# Side-chain substitutions in a minibinder against a Xanthomonas integron gene cassette protein

The starting design is a 75-residue minibinder that rests a helix, two strands and several loops against an integron gene cassette protein from Xanthomonas.

Target sequence: MTTDETCLAARKTMASMRDRIDGDATLKLTLEGMIAVEEAHFPDRTTYEAMAHIEECAACQRWSASWMDAQFPERVTHRERQSKYCCIHMFSAATHPDAEVRFAFEMFRGEDACWSINEQYAFARFCPWCGQELPNRAFEPEPIA

Starting binder sequence: GRTREFLFPNYFPREEIVSLLEQFAAAHNYRLEIEEDENEKGEPVELLRLNRLDDGPGRPSSYLIRKLAPLKRPR

The predicted pose of the binder on its target:
């Protein structure tokens, strides 16, 4: 089987498993790259061989990531939101209401940009995690009502 | 065994990741342990470890998964 044929066969096998992913923790963890591909994890050789090929083939890794994004659009939405922030810790601090340390962008009279901490008059100029200077605007624009 | 390190970009809520890991652990006879640790930059992370409970070929003895925790409030 040529390399192109091997890639296409692996991709076809992965796509055939769409309905299994939501109910199969082993498959989901494997496809997200959190668990290594091992023969003992899978009940059938065809699935194992497809996953093993995807783990080792850069082109199929890129295809698999794109396929997962298409099937689970929340992955894309979340990653796009997160990428607007200077780092993952700032994303959590600005978007998780239950975070112990919370950051909020504020504009006084539309002119004086600041970043408040925990709804207090304590202001930051730099991200305490990655060290980048905080912008004079929110990381995410406000949605239009 | 083989150890797999992963810095999770938080595509899923923490409870969902832990639930998936517990299901995996039950299916393949691992035990999930969750600890706090620091990465190479001194940033807090959660250390999620799956330790194999049986002796068997063809499976890693452990998986090591790191997830950055939110910054704790300064003291």

The binder's first helix lays Leu20, Leu21 and Phe24 against target Leu29, while its His28 hydrogen-bonds to target Thr26. Binder strand residues Arg4, Phe6 and Tyr63 cover a nonpolar target loop segment, Met34 to Ala36. None of these binders has been made or assayed, and all structures and outcomes are computed.

Each candidate is built from and compared with the baseline, the best design so far. Residues belong to the binder unless assigned to the target.

1. Histidine in place of Arg2, with phenylalanine in place of Leu71, is predicted to be harmless, and the baseline stays. Position 2 has no lasting contact in either form. Position 71 moves from target Trp129 to target His96 and Ala99, while Pro74 takes over the tryptophan contact, perhaps making an even trade.

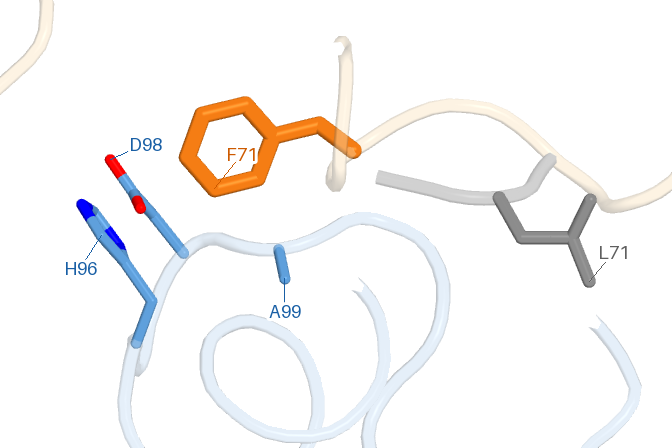
Phenylalanine (orange) in place of Leu71 (gray, overlaid on the new pose), with target His96, Asp98 and Ala99 (blue). In every panel, a dashed line is a polar contact in that particular model; the text counts only contacts that most of the models share.

2. Aspartate in place of Leu20 and lysine in place of Gly58 leave predicted binding about the same, and neither is kept. Asp20 retains the leucine's neighbors and forms a salt bridge to target Lys28, but Glu16 loses its own bridge to that lysine, which may cancel any gain. Position 58 remains peripheral.

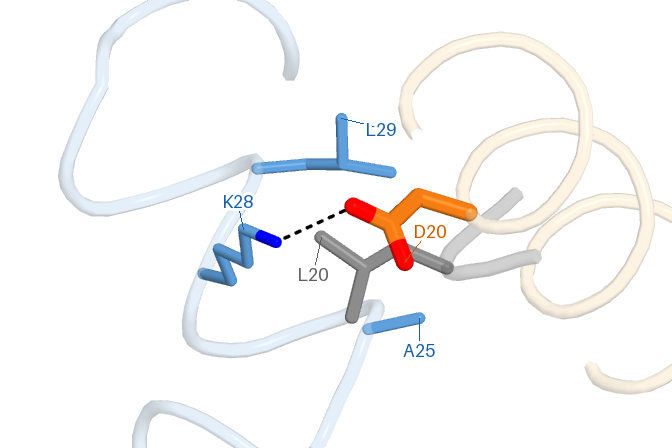
Aspartate in place of Leu20, with target Ala25, Lys28 and Leu29.

3. With asparagine in place of His28 and isoleucine in place of Glu43, the candidate is predicted to bind more weakly. No reliable complex emerges. Glu43 has no regular partner in the baseline, so the likelier cost is disturbing His28, which hydrogen-bonds to target Thr26 and lies against target His41.

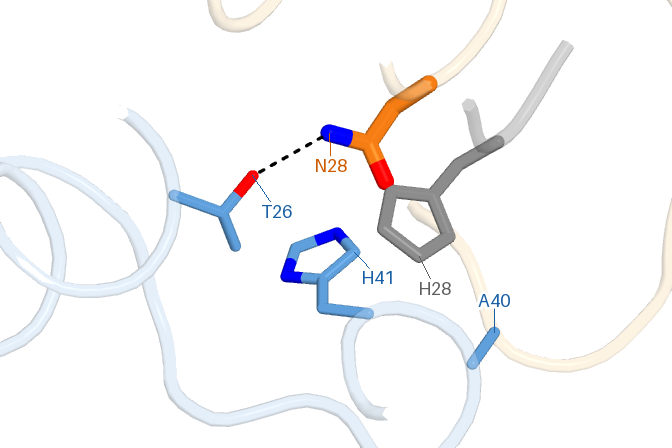
Asparagine in place of His28, with target Thr26, Ala40 and His41.

4. Glutamine in place of Tyr11 and lysine in place of Leu20 are predicted to be very harmful, leaving the binder's placement uncertain. The pair removes a ring that meets target Arg79 and puts a positive charge at a position beside target Lys28. Lost packing, repulsion or both could be responsible.

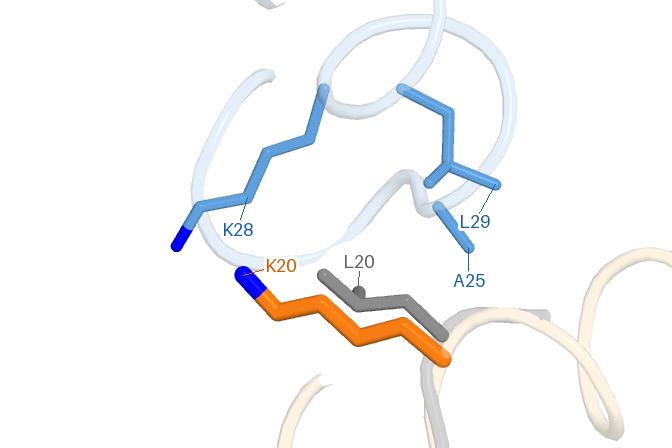
Lysine in place of Leu20, overlaid on the baseline pose with target Ala25, Lys28 and Leu29.

5. Phenylalanine in place of Arg4 and methionine in place of Phe12 are predicted to boost binding greatly, and this candidate becomes the baseline. Phe4 keeps the contact with target Ala36, where an uncharged side chain plausibly fits better. Flexible Met12 meets target Glu32 and Met34 instead of target Lys28 and Glu32. Nearby, Tyr11 gains a hydrogen bond to target Lys28 and Pro9 reaches target Ile88 and Phe91, although Phe8 loses its contact and Glu16 its salt bridge. Neither substitution can be credited alone.

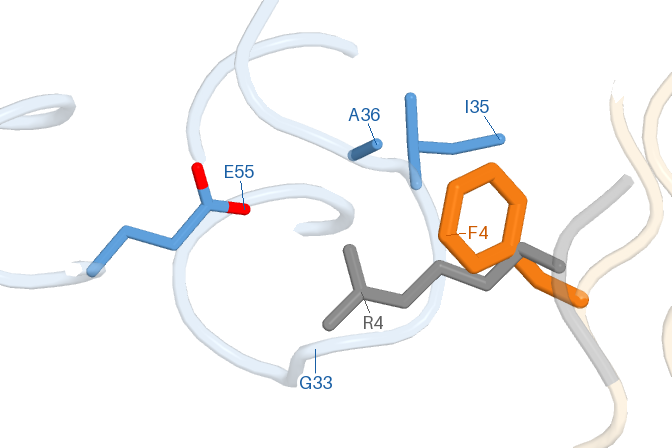
Phenylalanine in place of Arg4, with target Gly33, Ile35, Ala36 and Glu55.

6. Tyrosine in place of Met12, together with leucine in place of Phe24, is predicted to diminish binding sharply. The complex cannot be modelled with confidence. In the baseline, Phe24 spans target Thr26, Leu29, Ile35 and His41, a site leucine may underfill. Restoring a ring at position 12 could also crowd its loop.

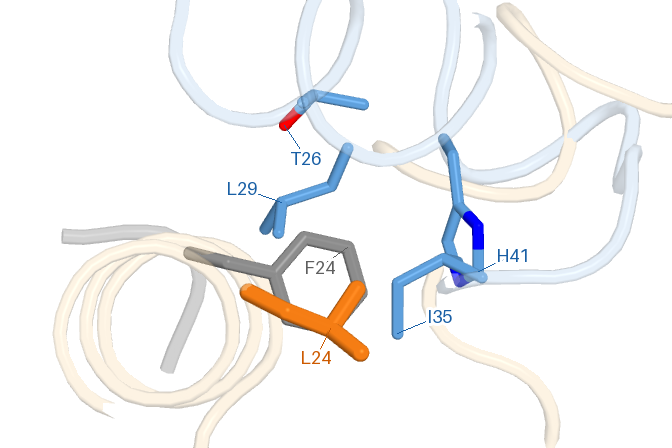
Leucine in place of Phe24, overlaid on the baseline pose with target Thr26, Leu29, Ile35 and His41.

7. A candidate with tyrosine in place of Pro9 and valine in place of Tyr63 is predicted to bind far more weakly, and its pose is unresolved. Pro9 probably braces its loop against target His78, Ile88 and Phe91, while Tyr63 reaches target Ile35 and His41. Losing either that rigidity or that reach could matter.

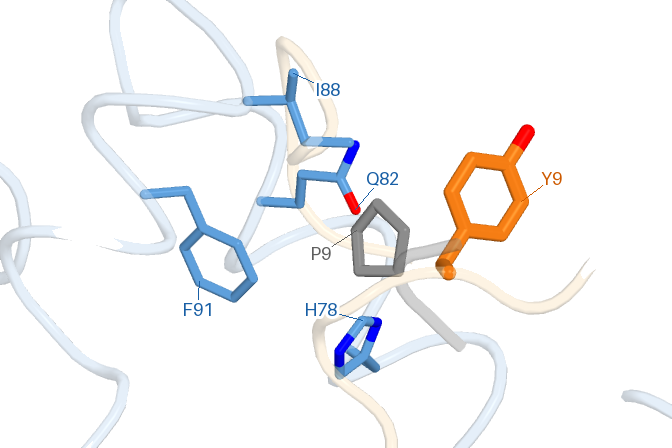
Tyrosine in place of Pro9, overlaid on the baseline pose with target His78, Gln82, Ile88 and Phe91.

8. Isoleucine in place of Tyr11 and lysine in place of Arg73 are predicted to be harmful. Tyr11 hydrogen-bonds to target Lys28 and Glu32 and nestles against target Glu74, Arg75 and His78; isoleucine keeps only packing with target Glu32. That seems the main loss, though position 73 also gives up a backbone hydrogen bond to target Glu100.

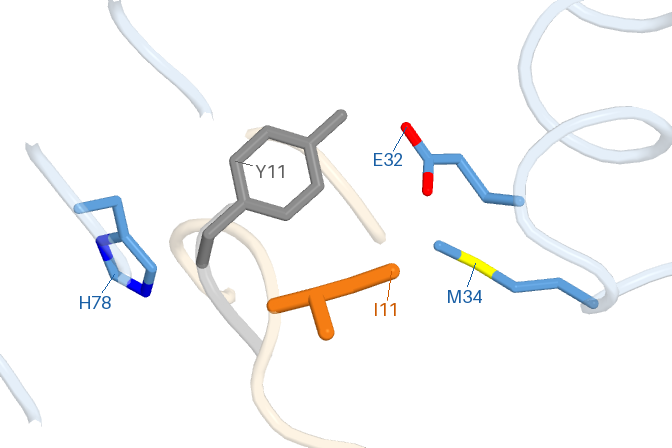
Isoleucine in place of Tyr11, with the baseline overlaid on the new pose beside target Glu32, Met34 and His78.

9. Asparagine in place of Tyr30 and isoleucine in place of Pro70 are predicted to be harmless, and the baseline stands. The binder shifts, losing contacts at positions 2, 4, 6 and 70 and a faint one at 30, while Arg66 engages target Ile35 and the backbone of target Gly33. The contacts do not readily explain the even result.

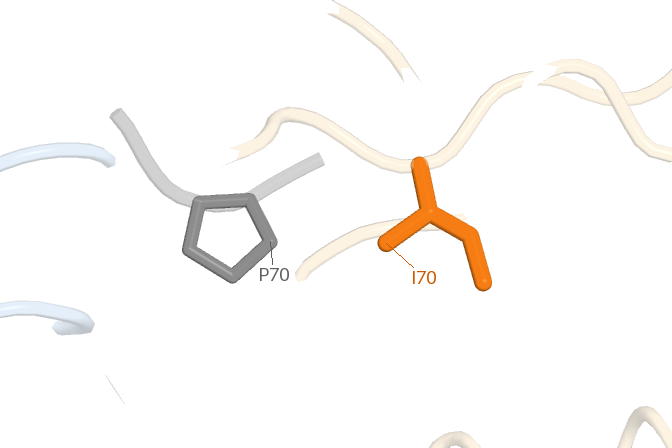
Isoleucine in place of Pro70, with the baseline overlaid on the new pose and no target residue near enough to draw.

10. With tyrosine in place of both Phe4 and His28, predicted binding weakens. Tyr4 adds contacts with target Met34 and Ile35. Tyr28 keeps the histidine's neighbors but exchanges the hydrogen bond to target Thr26 for one to the backbone of target His41. That exchange may be the cost, despite the extra packing elsewhere.

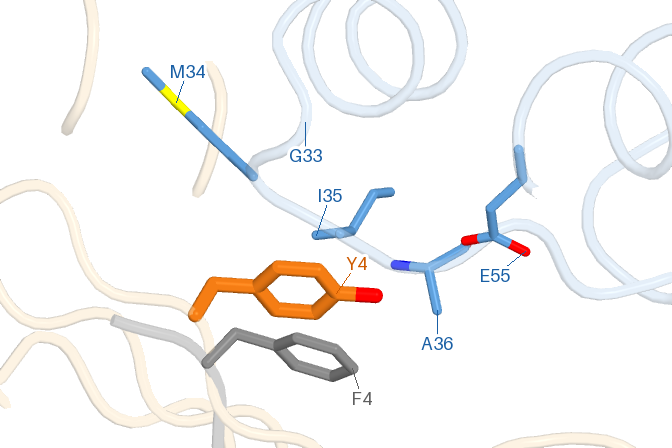
Tyrosine in place of Phe4, with target Gly33, Met34, Ile35, Ala36 and Glu55.

11. Alanine in place of Phe6 and glutamine in place of Asn10 are predicted to be helpful, and both enter the baseline. Ala6 still touches target Met34, and Gln10 makes a backbone hydrogen bond to target His78, which asparagine only brushed. The binder resettles: Pro9 leaves target Ile88 and Phe91 to join Leu21 on target Met34, and Tyr63 hydrogen-bonds to the backbone of target Ala36. The smaller alanine may permit this fit, although the two effects are not separated.

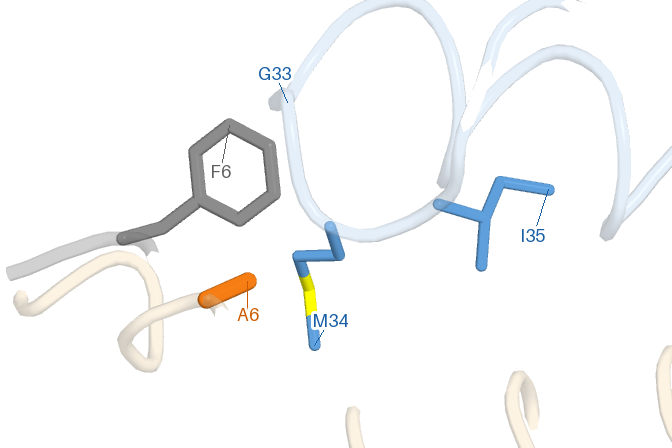
Alanine in place of Phe6, with target Gly33, Met34 and Ile35.

12. Phenylalanine in place of Tyr11 and arginine in place of Leu71 are predicted to diminish binding. The ring keeps most of its packing but, lacking a hydroxyl, loses the hydrogen bonds to target Lys28 and Glu32. Since Leu71 only grazes the target in this baseline, the missing hydroxyl is the likelier cause.

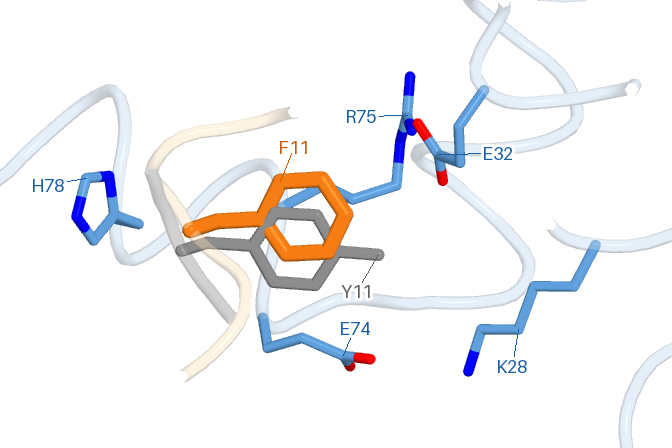
Phenylalanine in place of Tyr11, with target Lys28, Glu32, Glu74, Arg75 and His78.

13. Isoleucine in place of Pro9, paired with leucine in place of Lys72, is predicted to be very harmful. No dependable pose results. Lys72 is marginal in the baseline, whereas Pro9 sits against target Glu32 and Met34, again suggesting that proline holds this loop in a useful shape.

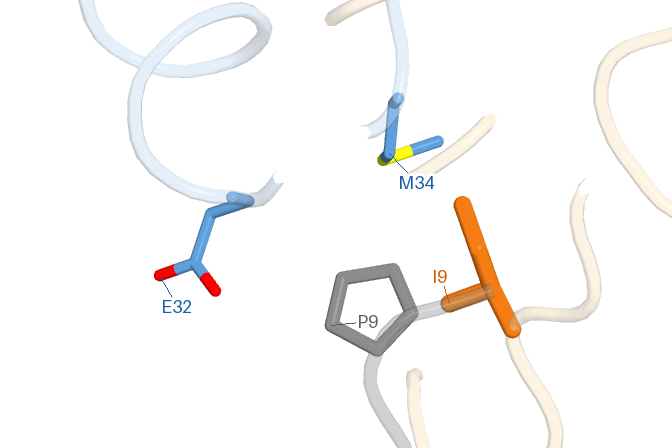
Isoleucine in place of Pro9, overlaid on the baseline pose with target Glu32 and Met34.

14. Isoleucine in place of Phe4 and lysine in place of Arg73 make little predicted difference and are not carried forward. Ile4 holds target Ala36 but releases target Met34 and Ile35, while Phe8 picks up the methionine. Position 73 stays at the fringe. A nonpolar side chain without a ring apparently suffices at position 4.

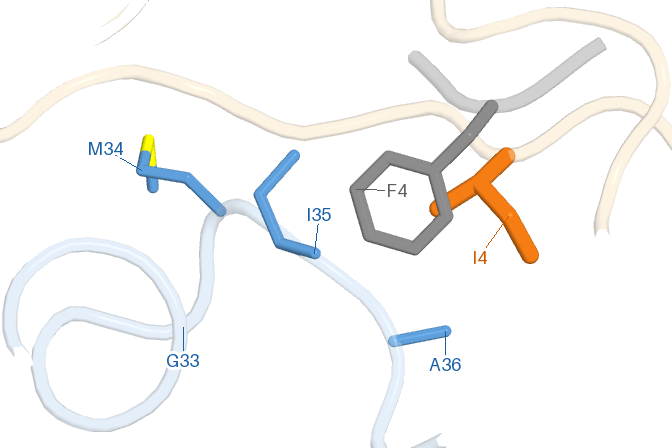
Isoleucine in place of Phe4, with target Gly33, Met34, Ile35 and Ala36.

15. With asparagine in place of Tyr11 and valine in place of Ile65, the candidate is predicted to bind much more weakly. Asn11 hydrogen-bonds to target Glu32 and Arg79 but loses most of the ring's packing. The binder shifts, and positions 21 and 65 draw back from target Met34. Polar contacts seemingly cannot make up for these losses.

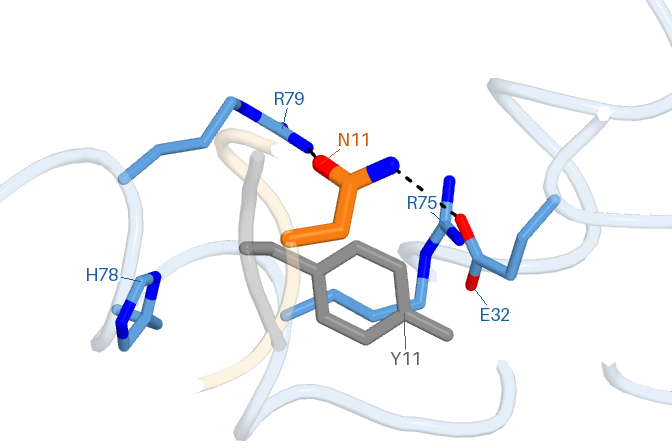
Asparagine in place of Tyr11, with the baseline overlaid on the new pose beside target Glu32, Arg75, His78 and Arg79.

16. Tyrosine in place of Phe4 and glutamate in place of Gln10 are predicted to be harmless, leaving the baseline unchanged. Both preserve the existing contacts. Tyr4 adds a hydrogen bond to the backbone of target Gly33, and Glu10 touches target Ile88. This tolerance of Tyr4 points toward Tyr28 as the problem in candidate 10.

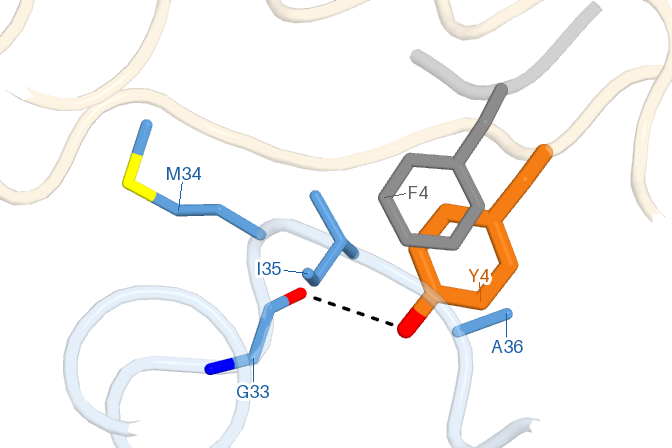
Tyrosine in place of Phe4, with target Gly33, Met34, Ile35 and Ala36.

17. Tyrosine in place of Val45 and leucine in place of Tyr63 are predicted to be harmful. Position 45 stays outside the interface. Leu63 still meets target Ile35, but the hydrogen bond to the backbone of target Ala36 disappears and Leu21 leaves target Met34. Nonpolar bulk alone appears insufficient at position 63.

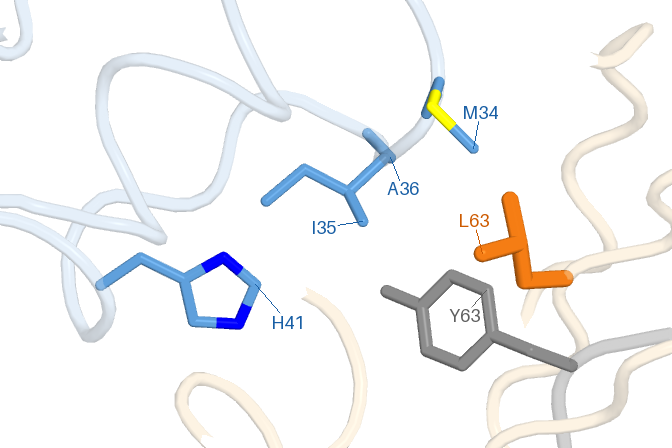
Leucine in place of Tyr63, with target Met34, Ile35, Ala36 and His41.

18. Leucine in place of Phe24 and phenylalanine in place of Arg73 are predicted to diminish binding greatly. Leu24 retains target Leu29 and Ile35 but no longer reaches target Thr26 or His41, and the pose moves. Arg73 has little contact to lose, so this result, like candidate 6, suggests a need for the broad ring at position 24.

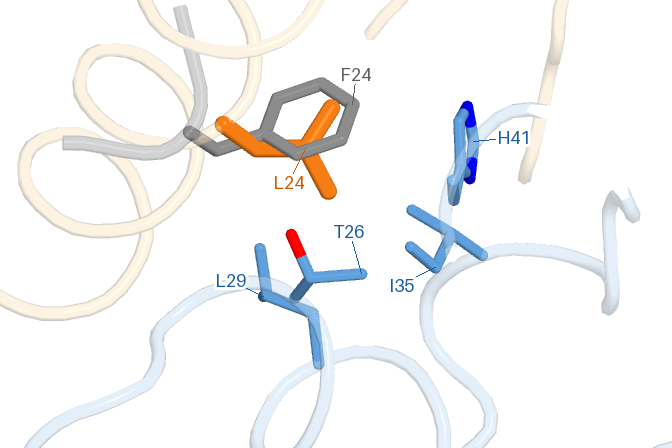
Leucine in place of Phe24, with target Thr26, Leu29, Ile35 and His41.

19. Arginine in place of Lys67 and alanine in place of Arg73 are predicted to be neutral and are not adopted. Arg67 merely skims target His96, and position 73 brushes target Val101 with either side chain. Both probably lie too far out to contribute much.

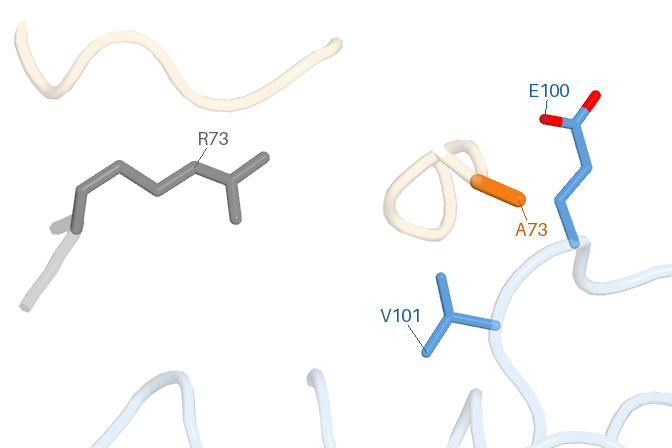
Alanine in place of Arg73, with the baseline overlaid on the new pose beside target Glu100 and Val101.

The best design overall is candidate 11, which carries Phe4, Ala6, Gln10 and Met12. It is predicted to bind far more tightly than the starting design, and its interface is modelled with confidence.

Final binder sequence: GRTFEALFPQYMPREEIVSLLEQFAAAHNYRLEIEEDENEKGEPVELLRLNRLDDGPGRPSSYLIRKLAPLKRPR

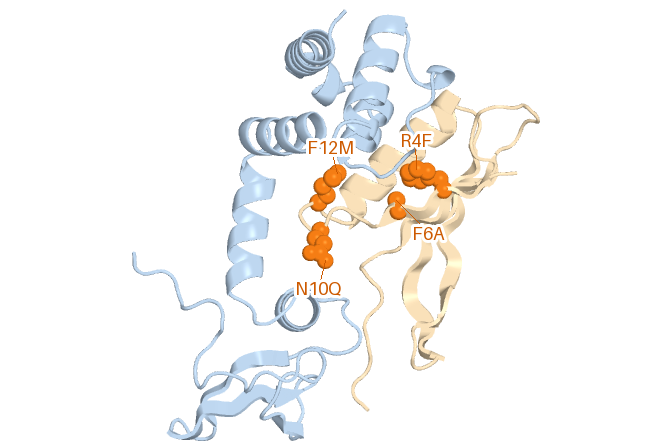
The final complex, with the target in pale blue, the binder in pale orange and side chains that differ from the start as orange spheres.

The predictions favor a binder that surrounds target Leu29, Met34, Ile35 and Ala36 with nonpolar groups and borders them with hydrogen bonds. Because the substitutions come in pairs, each position's role is an inference. Phe24 supplies a broad ring between the target's helix and loop. Tyr11 appears to need both its ring and its hydroxyl, which links target Lys28 and Glu32. His28 bonds to target Thr26, Tyr63 bonds to the backbone of target Ala36, and Pro9 probably shapes the loop carrying Tyr11.

Around these anchors, the predictions favor a largely nonpolar residue at position 4 together with methionine at 12, and a small alanine at 6 together with glutamine or glutamate at 10. They disfavor replacing Pro9 or His28, shrinking the side chains at 11, 24 or 63, and possibly placing a positive charge beside target Lys28. Substitutions in the binder's tail, from position 67 onward, show no predicted benefit.